The target is a pentapeptide repeat-containing protein from Bacteroidota. Its binding site ran across a series of strands and loops, with an acidic patch at one end, a hydrophobic loop in the middle and a lysine-rich region at the other end.

Target sequence: MSSSKTFFEDQTFKDLDFSKQAFSKGEYEHCKFVNCNFAKADLHQISFTDCDFDNCDLSLANLSKTAFKTVKFKDCKLLGLHFNHCNTFLLALDFENCKLNLSSFYQLKLKNTWFKNCTLHEVDFTEADLKEVNFNNCDLLDAKFENTNLEKADLRTAFNYSFNPDLNQIKKAKFAVQGLAGLLQHHQIIIEN

Starting minibinder, 89 residues: NRFSRRVLRLIRIFVEVFLVQVVDEDDTEEEIIAGQEKYYEENKDNLKSDIAGIAEQEGEEPPSAEEVRAQTMETFGGALEEYLAAAAQ

Here is the predicted structure of the unmutated complex.
Amino acid sequence: MSSSKTFFEDQTFKDLDFSKQAFSKGEYEHCKFVNCNFAKADLHQISFTDCDFDNCDLSLANLSKTAFKTVKFKDCKLLGLHFNHCNTFLLALDFENCKLNLSSFYQLKLKNTWFKNCTLHEVDFTEADLKEVNFNNCDLLDAKFENTNLEKADLRTAFNYSFNPDLNQIKKAKFAVQGLAGLLQHHQIIIEN
Amino acid sequence: NRFSRRVLRLIRIFVEVFLVQVVDEDDTEEEIIAGQEKYYEENKDNLKSDIAGIAEQEGEEPPSAEEVRAQTMETFGGALEEYLAAAAQ
């Protein structure tokens, strides 16, 4: 394969606006992106390895065949992202203080993925492998769990989830008592205190 | 010497993803070792393709499949020792 892709290593990209200019195609290794705007950016076939995104907006970016080989997002706006369109080889992600509403992780293997203090409204986890995932202090309003592996997942500090437990694998999953109503809402019951 | 810094980083990530995403918390050391072989065999073509891409960018010949396997298994061994030591604490 003839490659014209550029290679960036050990660099920090700070305060850049890629919503108005093309982000260079290529491979980024051990790079940090700080306060960068990637809204609607074309990240098709770009590879990120051991990279950190801090206080970035990637909402509606094109992730087709994008590679995320050990990438951490902190304080990021990640709305409407199709992570399920990524190159899945070595896909490893962690999220802290992120807004991920309307994103998709359909069919992804996300075992031990770290979600901390995230807003996950209407996120699609259909057929995802979330074994041992911790949804630490995460808002799961209208997040979709169908045929999802949640074995040993920790939802004790998660809130606003509602899904049918019979359609998911929840063996040894952990729930707080106050969250158990979310496992019954598909029956459309009335719960009163 | 025979592996560039970028190739060694990729192999390290390959091994770490196994430990994080494939190994269950209840797996025995024997089960983890058996899982290493299966994981390598299932993913070796993708690993080889990524290594070839790096070698092309560096203007080098890629390592042979046998050399990649040997380096990967050595990296598994070191990472497994660290994983088990951390679990013992």
């Amino acid at each position: 394969m003839s490659s014209s892709k550029t290679f960036f290593e050990d660099q920090t990209f700070k305060d850049l606006d890629f919503s108005k200019q093309a982000f260079s195609k290529g491979e980024y290794e051990h790079c940090k992106f700080v306060n960068c705007n990637f809204a609607k950016a074309d990240l098709h076939q770009i590879s990120f390895t051991d990279c950190d995104f801090d206080n970035c907006d990637l909402s509606l970016a094109n992730l087709s065949k994008t590679a995320f080989k050990t990438v951490k997002f902190k304080d990021c706006k990640l709305l409407g992202l199709h992570f399920n369109h990524c190159n899945t080889f070595l896909l490893a992600l962690d999220f802290e203080n992120c807004k991920l509403n309307l994103s998709s992780f359909y069919q992804l293997k996300l075992k031990n993925t770290w979600f901390k203090n995230c807003t996950l409204h209407e996120v699609d986890f259909t057929e995802a492998d979330l074994k041992e995932v911790n949804f630490n202090n995460c808002d799961l309003l209208d997040a979709k769990f169908e045929n999802t592996n949640l074995e040993k997942a920790d939802l004790r500090t998660a809130f606003n989830y509602s899904f049918n437990p019979d359609l998911n694998q929840i063996k040894k999953a952990k729930f707080a008592v106050q969250g158990l109503a979310g496992l019954l809402q598909h029956h459309q019951i009335i719960i009163e205190n | 010497n025979r592996f560039s810094r970028r190739v060694l980083r990729l192999i390290r990530i390959f091994v770490e993803v196994f430990l994080v995403q494939v190994v269950d918390e209840d797996d025995t050391e024997e089960e983890i070792i058996a899982g290493q072989e299966k994981y390598y065999e299932e993913n070796k073509d993708n690993l080889k393709s990524d290594i070839a891409g790096i070698a092309e960018q560096e203007g080098e010949e890629p390592p042979s499949a046998e050399e990649v396997r040997a380096q990967t298994m050595e990296t598994f061994g070191g990472a497994l020792e660290e994983y088990l030591a951390a679990a013992a604490q």

All structures and binding effects were computed rather than measured, with a model scoring each interface.

Initially, the binder's first helix presented Arg5, Arg6 and Arg9 to the acidic patch, and Ile13, Phe14 and Val17 to the loop containing target Phe89 and Leu90. The following binder loop reached the lysines, while helix 2 also covered Phe89. Each step made substitutions in the template, meaning the best design up to that point.

## Step 1: p.Leu10Trp

In helix 1, p.Leu10Trp produced a large predicted loss. The leucine had only grazed target Lys69 and Leu90, and with tryptophan the binder could not be placed reliably. A bulky indole may not have fitted there, since light contact does not guarantee spare room.

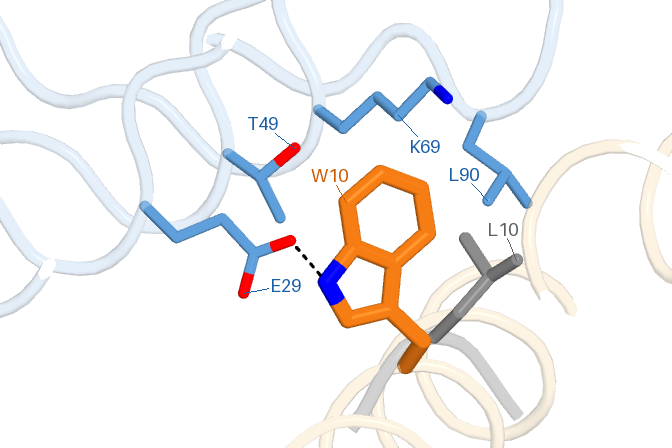
Binder p.Leu10Trp near target Glu29, Thr49, Lys69 and Leu90, with the old side chain gray, the new one orange and target residues blue. Only one of the repeated predictions is pictured each time, with dashes for its possible hydrogen bonds; the discussion ignores those that don't recur across predictions.

## Step 2: p.Arg9Lys and p.Glu56Gln

Combining p.Arg9Lys with p.Glu56Gln was inferior by the score. Binder Arg9 had formed salt bridges with target Glu9 and Glu29. Lysine paired with target Glu29 and Asp50 instead, and binder Arg6 stopped packing against Glu29. In helix 2, Glu56 had no stable partner, and glutamine merely brushed target Lys5. Lysine's single amine may have been a poor replacement for the broad guanidinium group, although neither substitution was tested alone.

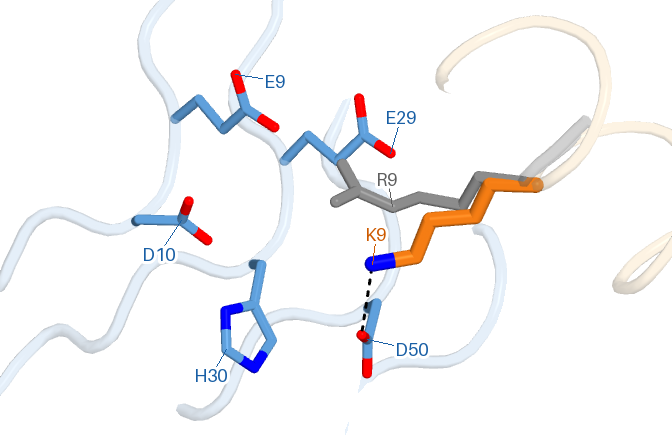
Binder p.Arg9Lys with target Glu9, Glu29 and Asp50.

## Step 3: p.Asn46Ile

A predicted loss followed p.Asn46Ile in helix 2. Both side chains rested against target Phe89, but binder Asp50 no longer did so in the variant. The branched isoleucine possibly disturbed the fit around that ring, which would explain why extra hydrophobicity did not help.

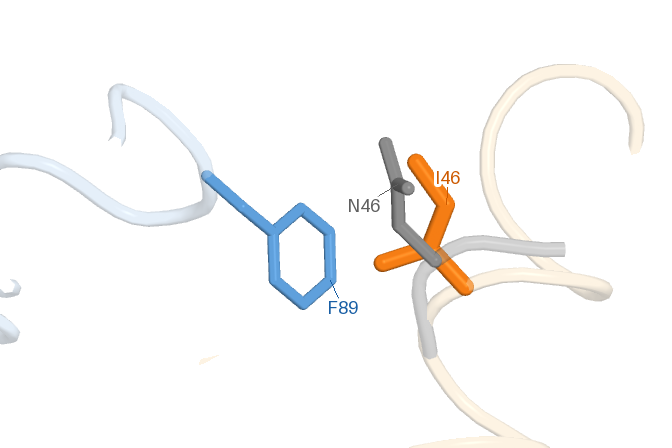
Binder p.Asn46Ile beside target Phe89.

## Step 4: p.Arg9Leu and p.Asn43Leu

With p.Arg9Leu and p.Asn43Leu, the design was far inferior by the score. In the template, Arg9 paired with target Glu9 and Glu29, and Asn43 in helix 2 lay against target Phe89. The variant had no dependable binding geometry. Putting an uncharged, oily residue against the acidic patch was a plausible cause, but position 43 could also have contributed.

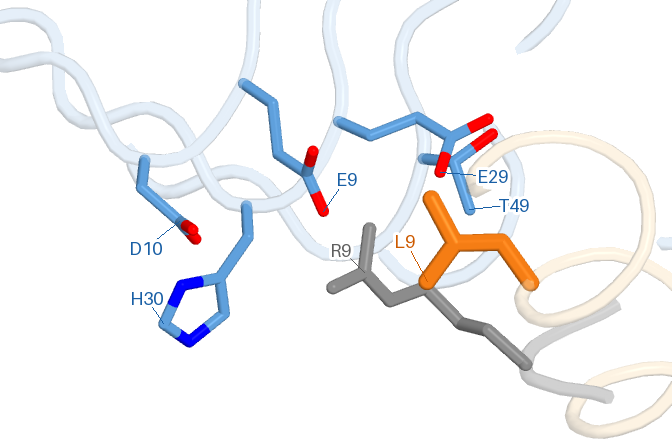
Binder p.Arg9Leu overlaid on the template's pose, near target Glu9, Asp10 and Glu29.

## Step 5: p.Gln21Glu

Near the end of helix 1, p.Gln21Glu caused a large predicted loss. Glutamine's hydrogen bond to the backbone of target Leu91 gave way to one with the backbone of target Lys111, and binder Arg6 lost its packing against target Glu29. Glutamate is similar in shape but charged, and it lacks the amide hydrogen-bond donor. Either difference could have mattered so close to the target backbone.

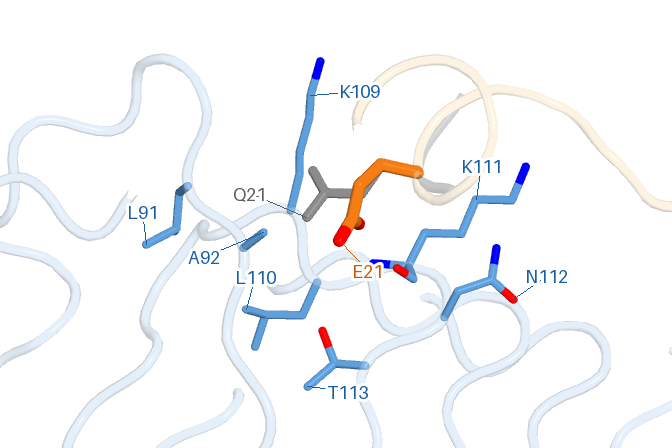
Binder p.Gln21Glu among target Leu91, Ala92, Lys109 and Lys111.

## Step 6: p.Arg6Lys

The helix 1 substitution p.Arg6Lys proved far inferior by the score. Arginine had packed against target Phe7 and Glu29 while forming salt bridges with Glu27 and Glu29. Lysine packed and paired with target Glu9 instead. New contacts from binder Arg9 to target Asp10 and binder Gln57 to target Phe7 did not compensate. Positive charge alone was apparently insufficient without arginine's reach and flat end group.

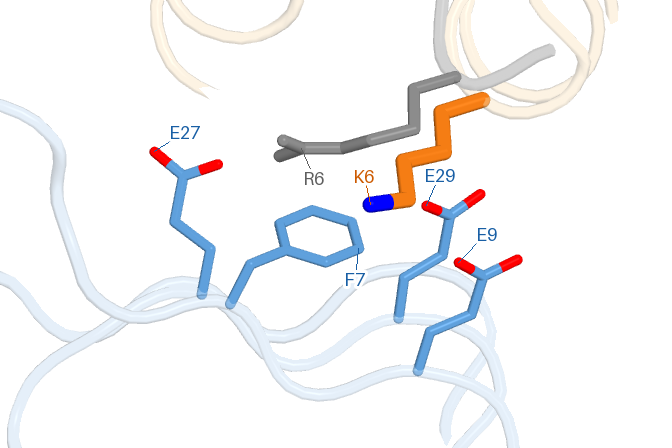
Binder p.Arg6Lys with target Phe7, Glu9, Glu27 and Glu29.

## Step 7: p.Val23Leu and p.Gln57Arg

Together, p.Val23Leu and p.Gln57Arg gave a predicted loss. Binder loop residue 23 kept its backbone hydrogen bond to target Lys111. In helix 2, Gln57 had only skimmed target Lys5 and Glu27, whereas Arg57 lay against Phe7 and paired with Glu27. Meanwhile, binder Arg6 left target Glu27 and Glu29 for Glu9. The two arginines may have competed for one site, though an effect of Leu23 could not be excluded.

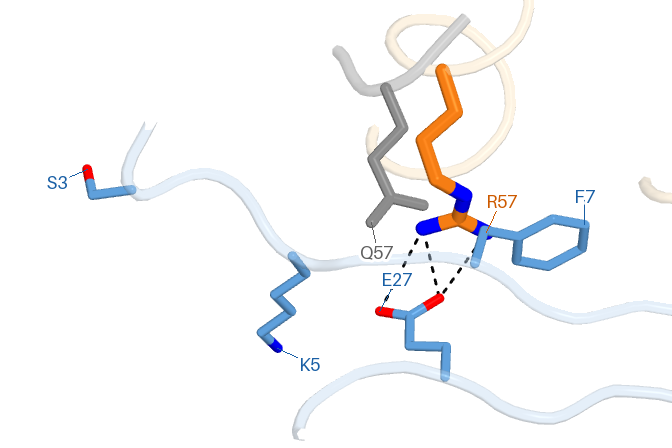
Binder p.Gln57Arg near target Lys5, Phe7 and Glu27.

## Step 8: p.Arg6Asn

For p.Arg6Asn, the predicted loss was large. Asparagine still touched target Phe7 and hydrogen-bonded to Glu9, but the salt bridges to Glu27 and Glu29 were gone. Binder Arg9 also lost its bridge to target Glu9, while binder Arg5 gained one to target Asp10. As with lysine, failure to engage Glu27 and Glu29 seemed a likely explanation.

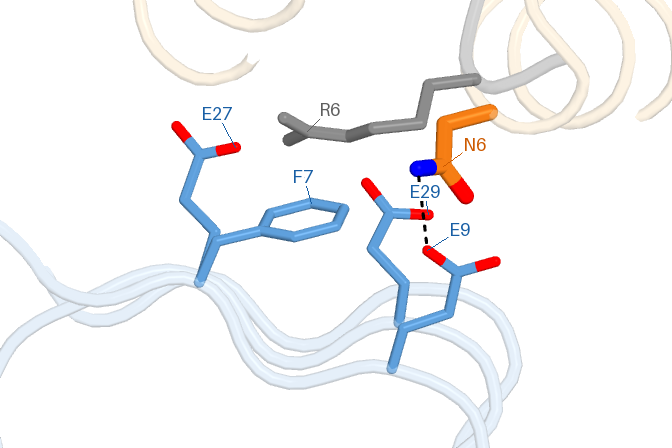
Binder p.Arg6Asn with target Phe7, Glu9, Glu27 and Glu29.

## Step 9: p.Arg9Lys and p.Leu47Phe

Pairing p.Arg9Lys with p.Leu47Phe left the design inferior by the score. Lys9 again exchanged target Glu9 for target Asp50, and binder Arg6 again lost its packing against Glu29. In helix 2, Phe47 made fuller contact with target Phe89 than leucine had. The same rearrangement in two losing variants cast suspicion on Lys9 without isolating it.

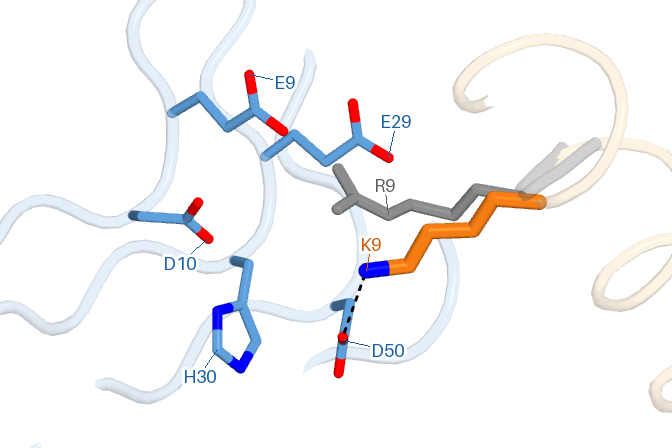
Binder p.Arg9Lys beside target Glu9, Glu29, His30 and Asp50.

## Step 10: p.Glu56Lys

The charge reversal p.Glu56Lys was about level with the template by the score and was not kept. Neither side chain at this helix 2 position held a lasting contact with the target, which probably explained the tolerance.

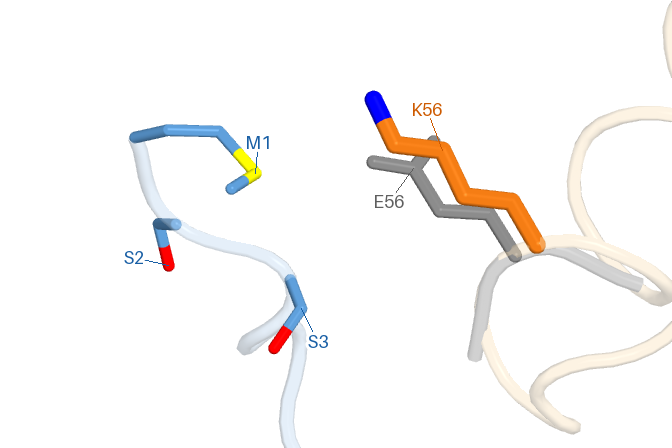
Binder p.Glu56Lys with target Met1, Ser2 and Ser3.

## Step 11: p.Arg6Ile and p.Leu10Glu

Introducing p.Arg6Ile and p.Leu10Glu brought a large predicted loss, and no trustworthy pose emerged. Isoleucine could not reproduce Arg6's salt bridges to target Glu27 and Glu29. Glutamate replaced a leucine that had lightly touched target Lys69 and Leu90, adding negative charge near the acidic patch. Either substitution, or both, could have been responsible.

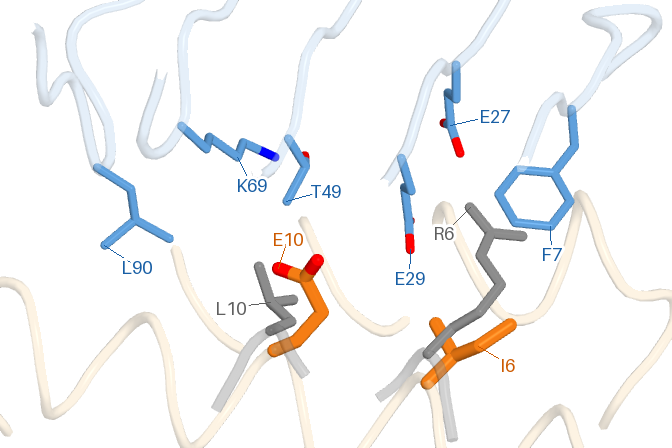
Binder p.Arg6Ile and p.Leu10Glu overlaid on the template's pose, with target Phe7, Glu27, Glu29, Lys69 and Leu90.

## Step 12: p.Leu8Met and p.Gln36Met

Combining p.Leu8Met in helix 1 with p.Gln36Met in helix 2 was superior by the score, and both entered the template. Neither position made a persistent target contact before or after, so the contacts did not explain the gain. An effect on the binder's own packing was conceivable, but neither methionine could be credited individually.

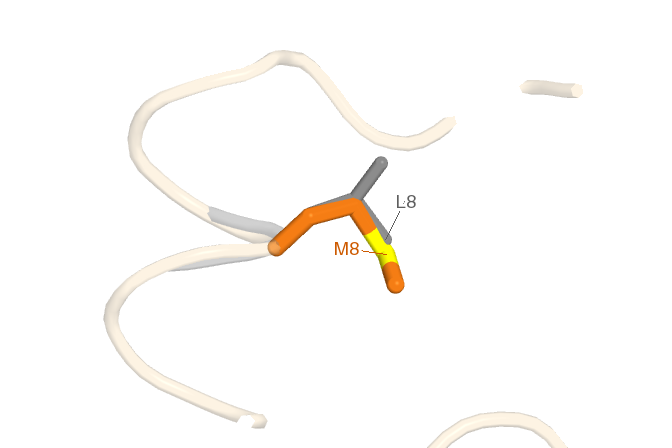
Binder p.Leu8Met, with no target residue near enough to draw.

## Step 13: p.Gln21Thr and p.Glu25Arg

Against the new template, p.Gln21Thr with p.Glu25Arg gave a predicted loss. Here Gln21 made only glancing contacts around target Leu91 and Lys111, as did threonine. In the binder loop, Arg25 replaced a like-charge encounter with target Glu132 by a salt bridge, packing and a backbone hydrogen bond. Elsewhere, binder Arg6 lost its packing against target Glu29. The attractive-looking new pair thus did not ensure a gain. Losing Gln21 may have been costly, as in step 5, but the contacts left the cause unclear.

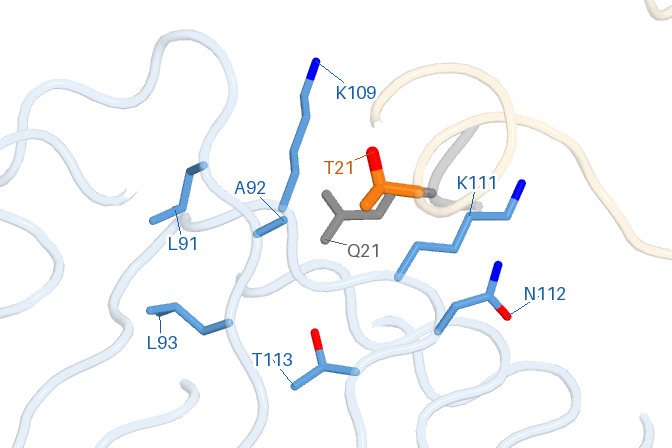
Binder p.Gln21Thr near target Leu91, Ala92, Lys111 and Asn112.

## Step 14: p.Val20Arg

Late in helix 1, p.Val20Arg produced a predicted gain and joined the methionines in the template. Valine had offered just a backbone hydrogen bond to target Asn112. Arginine kept it, packed against Asn112, hydrogen-bonded to that residue's backbone and formed a salt bridge with target Asp94. Binder Glu25 also gained packing against target Lys152. The long cationic side chain apparently reached polar partners that valine could not use.

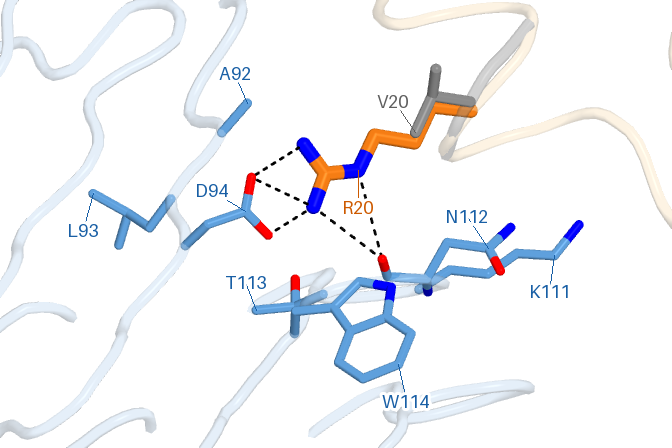
Binder p.Val20Arg with target Asp94, Asn112 and Trp114.

## Step 15: p.Ile13Tyr and p.Phe14Met

The variant carrying p.Ile13Tyr and p.Phe14Met was inferior by the score. Binder Ile13 had rested on target Leu90, whereas tyrosine lay against target Thr49 and Asp50, hydrogen-bonding to the latter. Met14 retained phenylalanine's contact with target Leu90 but not with Phe89. Packing against target Glu29 also passed from binder Arg6 to Arg9. Reduced coverage of the hydrophobic loop plausibly outweighed the new polar contact, though the two substitutions were not separated.

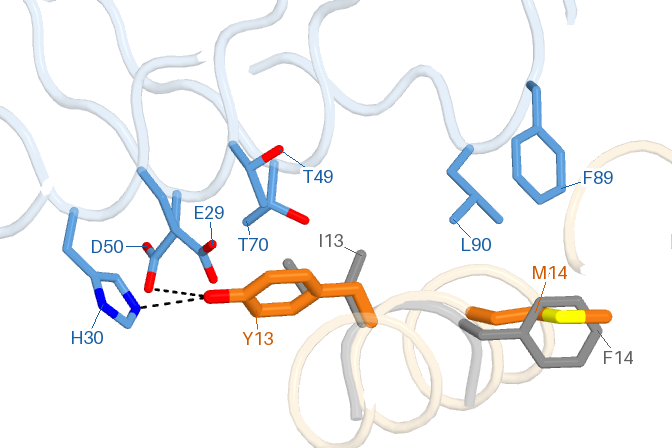
Binder p.Ile13Tyr and p.Phe14Met with target Thr49, Asp50, Phe89 and Leu90.

## Step 16: p.Arg20Glu

A large predicted loss came with p.Arg20Glu. Only the binder's backbone hydrogen bond to target Asn112 survived, while the other Asn112 contacts and the bridge to target Asp94 vanished. Glutamate probably also repelled Asp94. Taken together, valine, arginine and glutamate suggested that this position favored a long, positive hydrogen-bond donor.

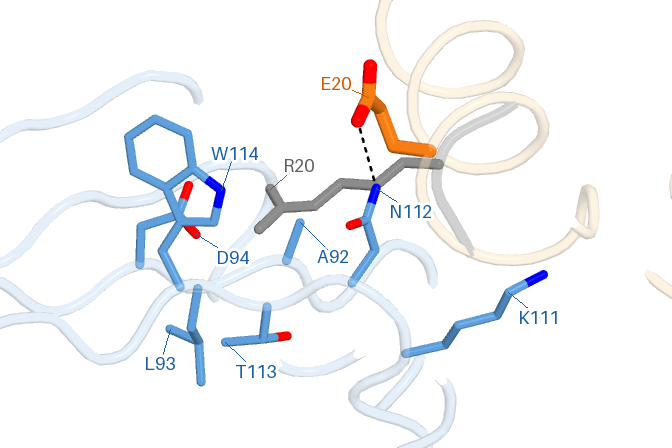
Binder p.Arg20Glu with target Asp94, Asn112 and Trp114.

## Step 17: p.Glu25Gln

The loop substitution p.Glu25Gln left the score essentially unchanged and was not adopted. Glutamate had packed against target Glu132 and Lys152 despite sharing the former's charge. Glutamine removed that conflict, stayed against Glu132 and added a backbone hydrogen bond to it, but lost the Lys152 contact. These effects may have cancelled.

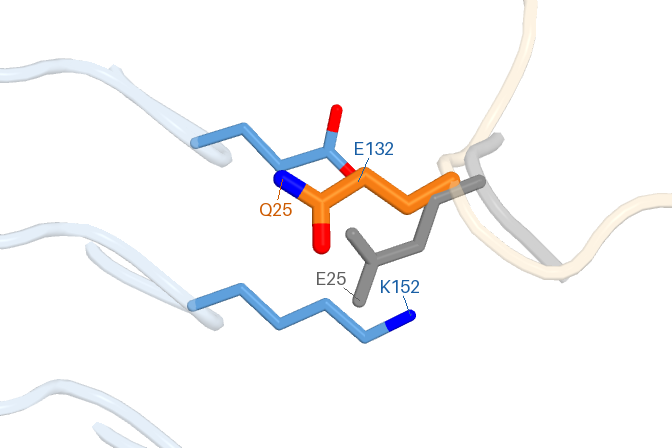
Binder p.Glu25Gln with target Glu132 and Lys152.

## The resulting design

The best design came from step 14 and carried p.Leu8Met, p.Val20Arg and p.Gln36Met. It was far superior to the start by the score, with a confidently predicted interface.

Final sequence: NRFSRRVMRLIRIFVEVFLRQVVDEDDTEEEIIAGMEKYYEENKDNLKSDIAGIAEQEGEEPPSAEEVRAQTMETFGGALEEYLAAAAQ

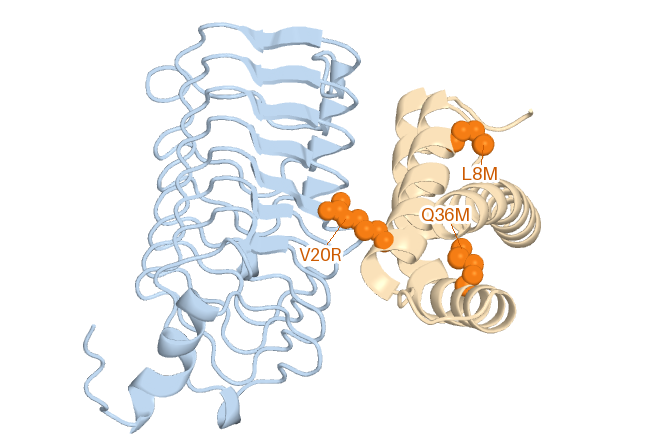
The final complex, with the target pale blue, the binder pale orange and side chains that differ from the start as orange spheres.

## What the predictions favored

At the acidic patch, the predictions favored arginines on helix 1. The evidence was clearest for binder Arg6, against target Phe7, Glu27 and Glu29, where even lysine was a poor substitute. Binder Arg9 also appeared to be preferred, although it was only changed alongside other residues. Binder Arg5 and Arg12 added salt bridges to target Glu9 and Asp50, respectively, but were never varied.

In the middle, hydrophobic binder residues Ile13, Phe14 and Val17 covered target Leu90, while binder Phe14, Asn43, Asn46 and Asp50 surrounded target Phe89. Farther along, the predictions favored arginine at binder position 20, facing target Asp94 and Asn112, and neutral glutamine at 21, beside the target backbone. Acidic binder residues Asp24 and Asp26, both untested, paired with the target's lysines. Position 25 tolerated glutamine and position 56 tolerated lysine, while the methionines at 8 and 36 were favored as a pair.

The changes to avoid, by these predictions, were acids at binder positions 20 and 21, tryptophan at 10 and isoleucine at 46. More tentatively, they also argued against uncovering the target's hydrophobic loop or adding a residue that competed with binder Arg6 for its partners.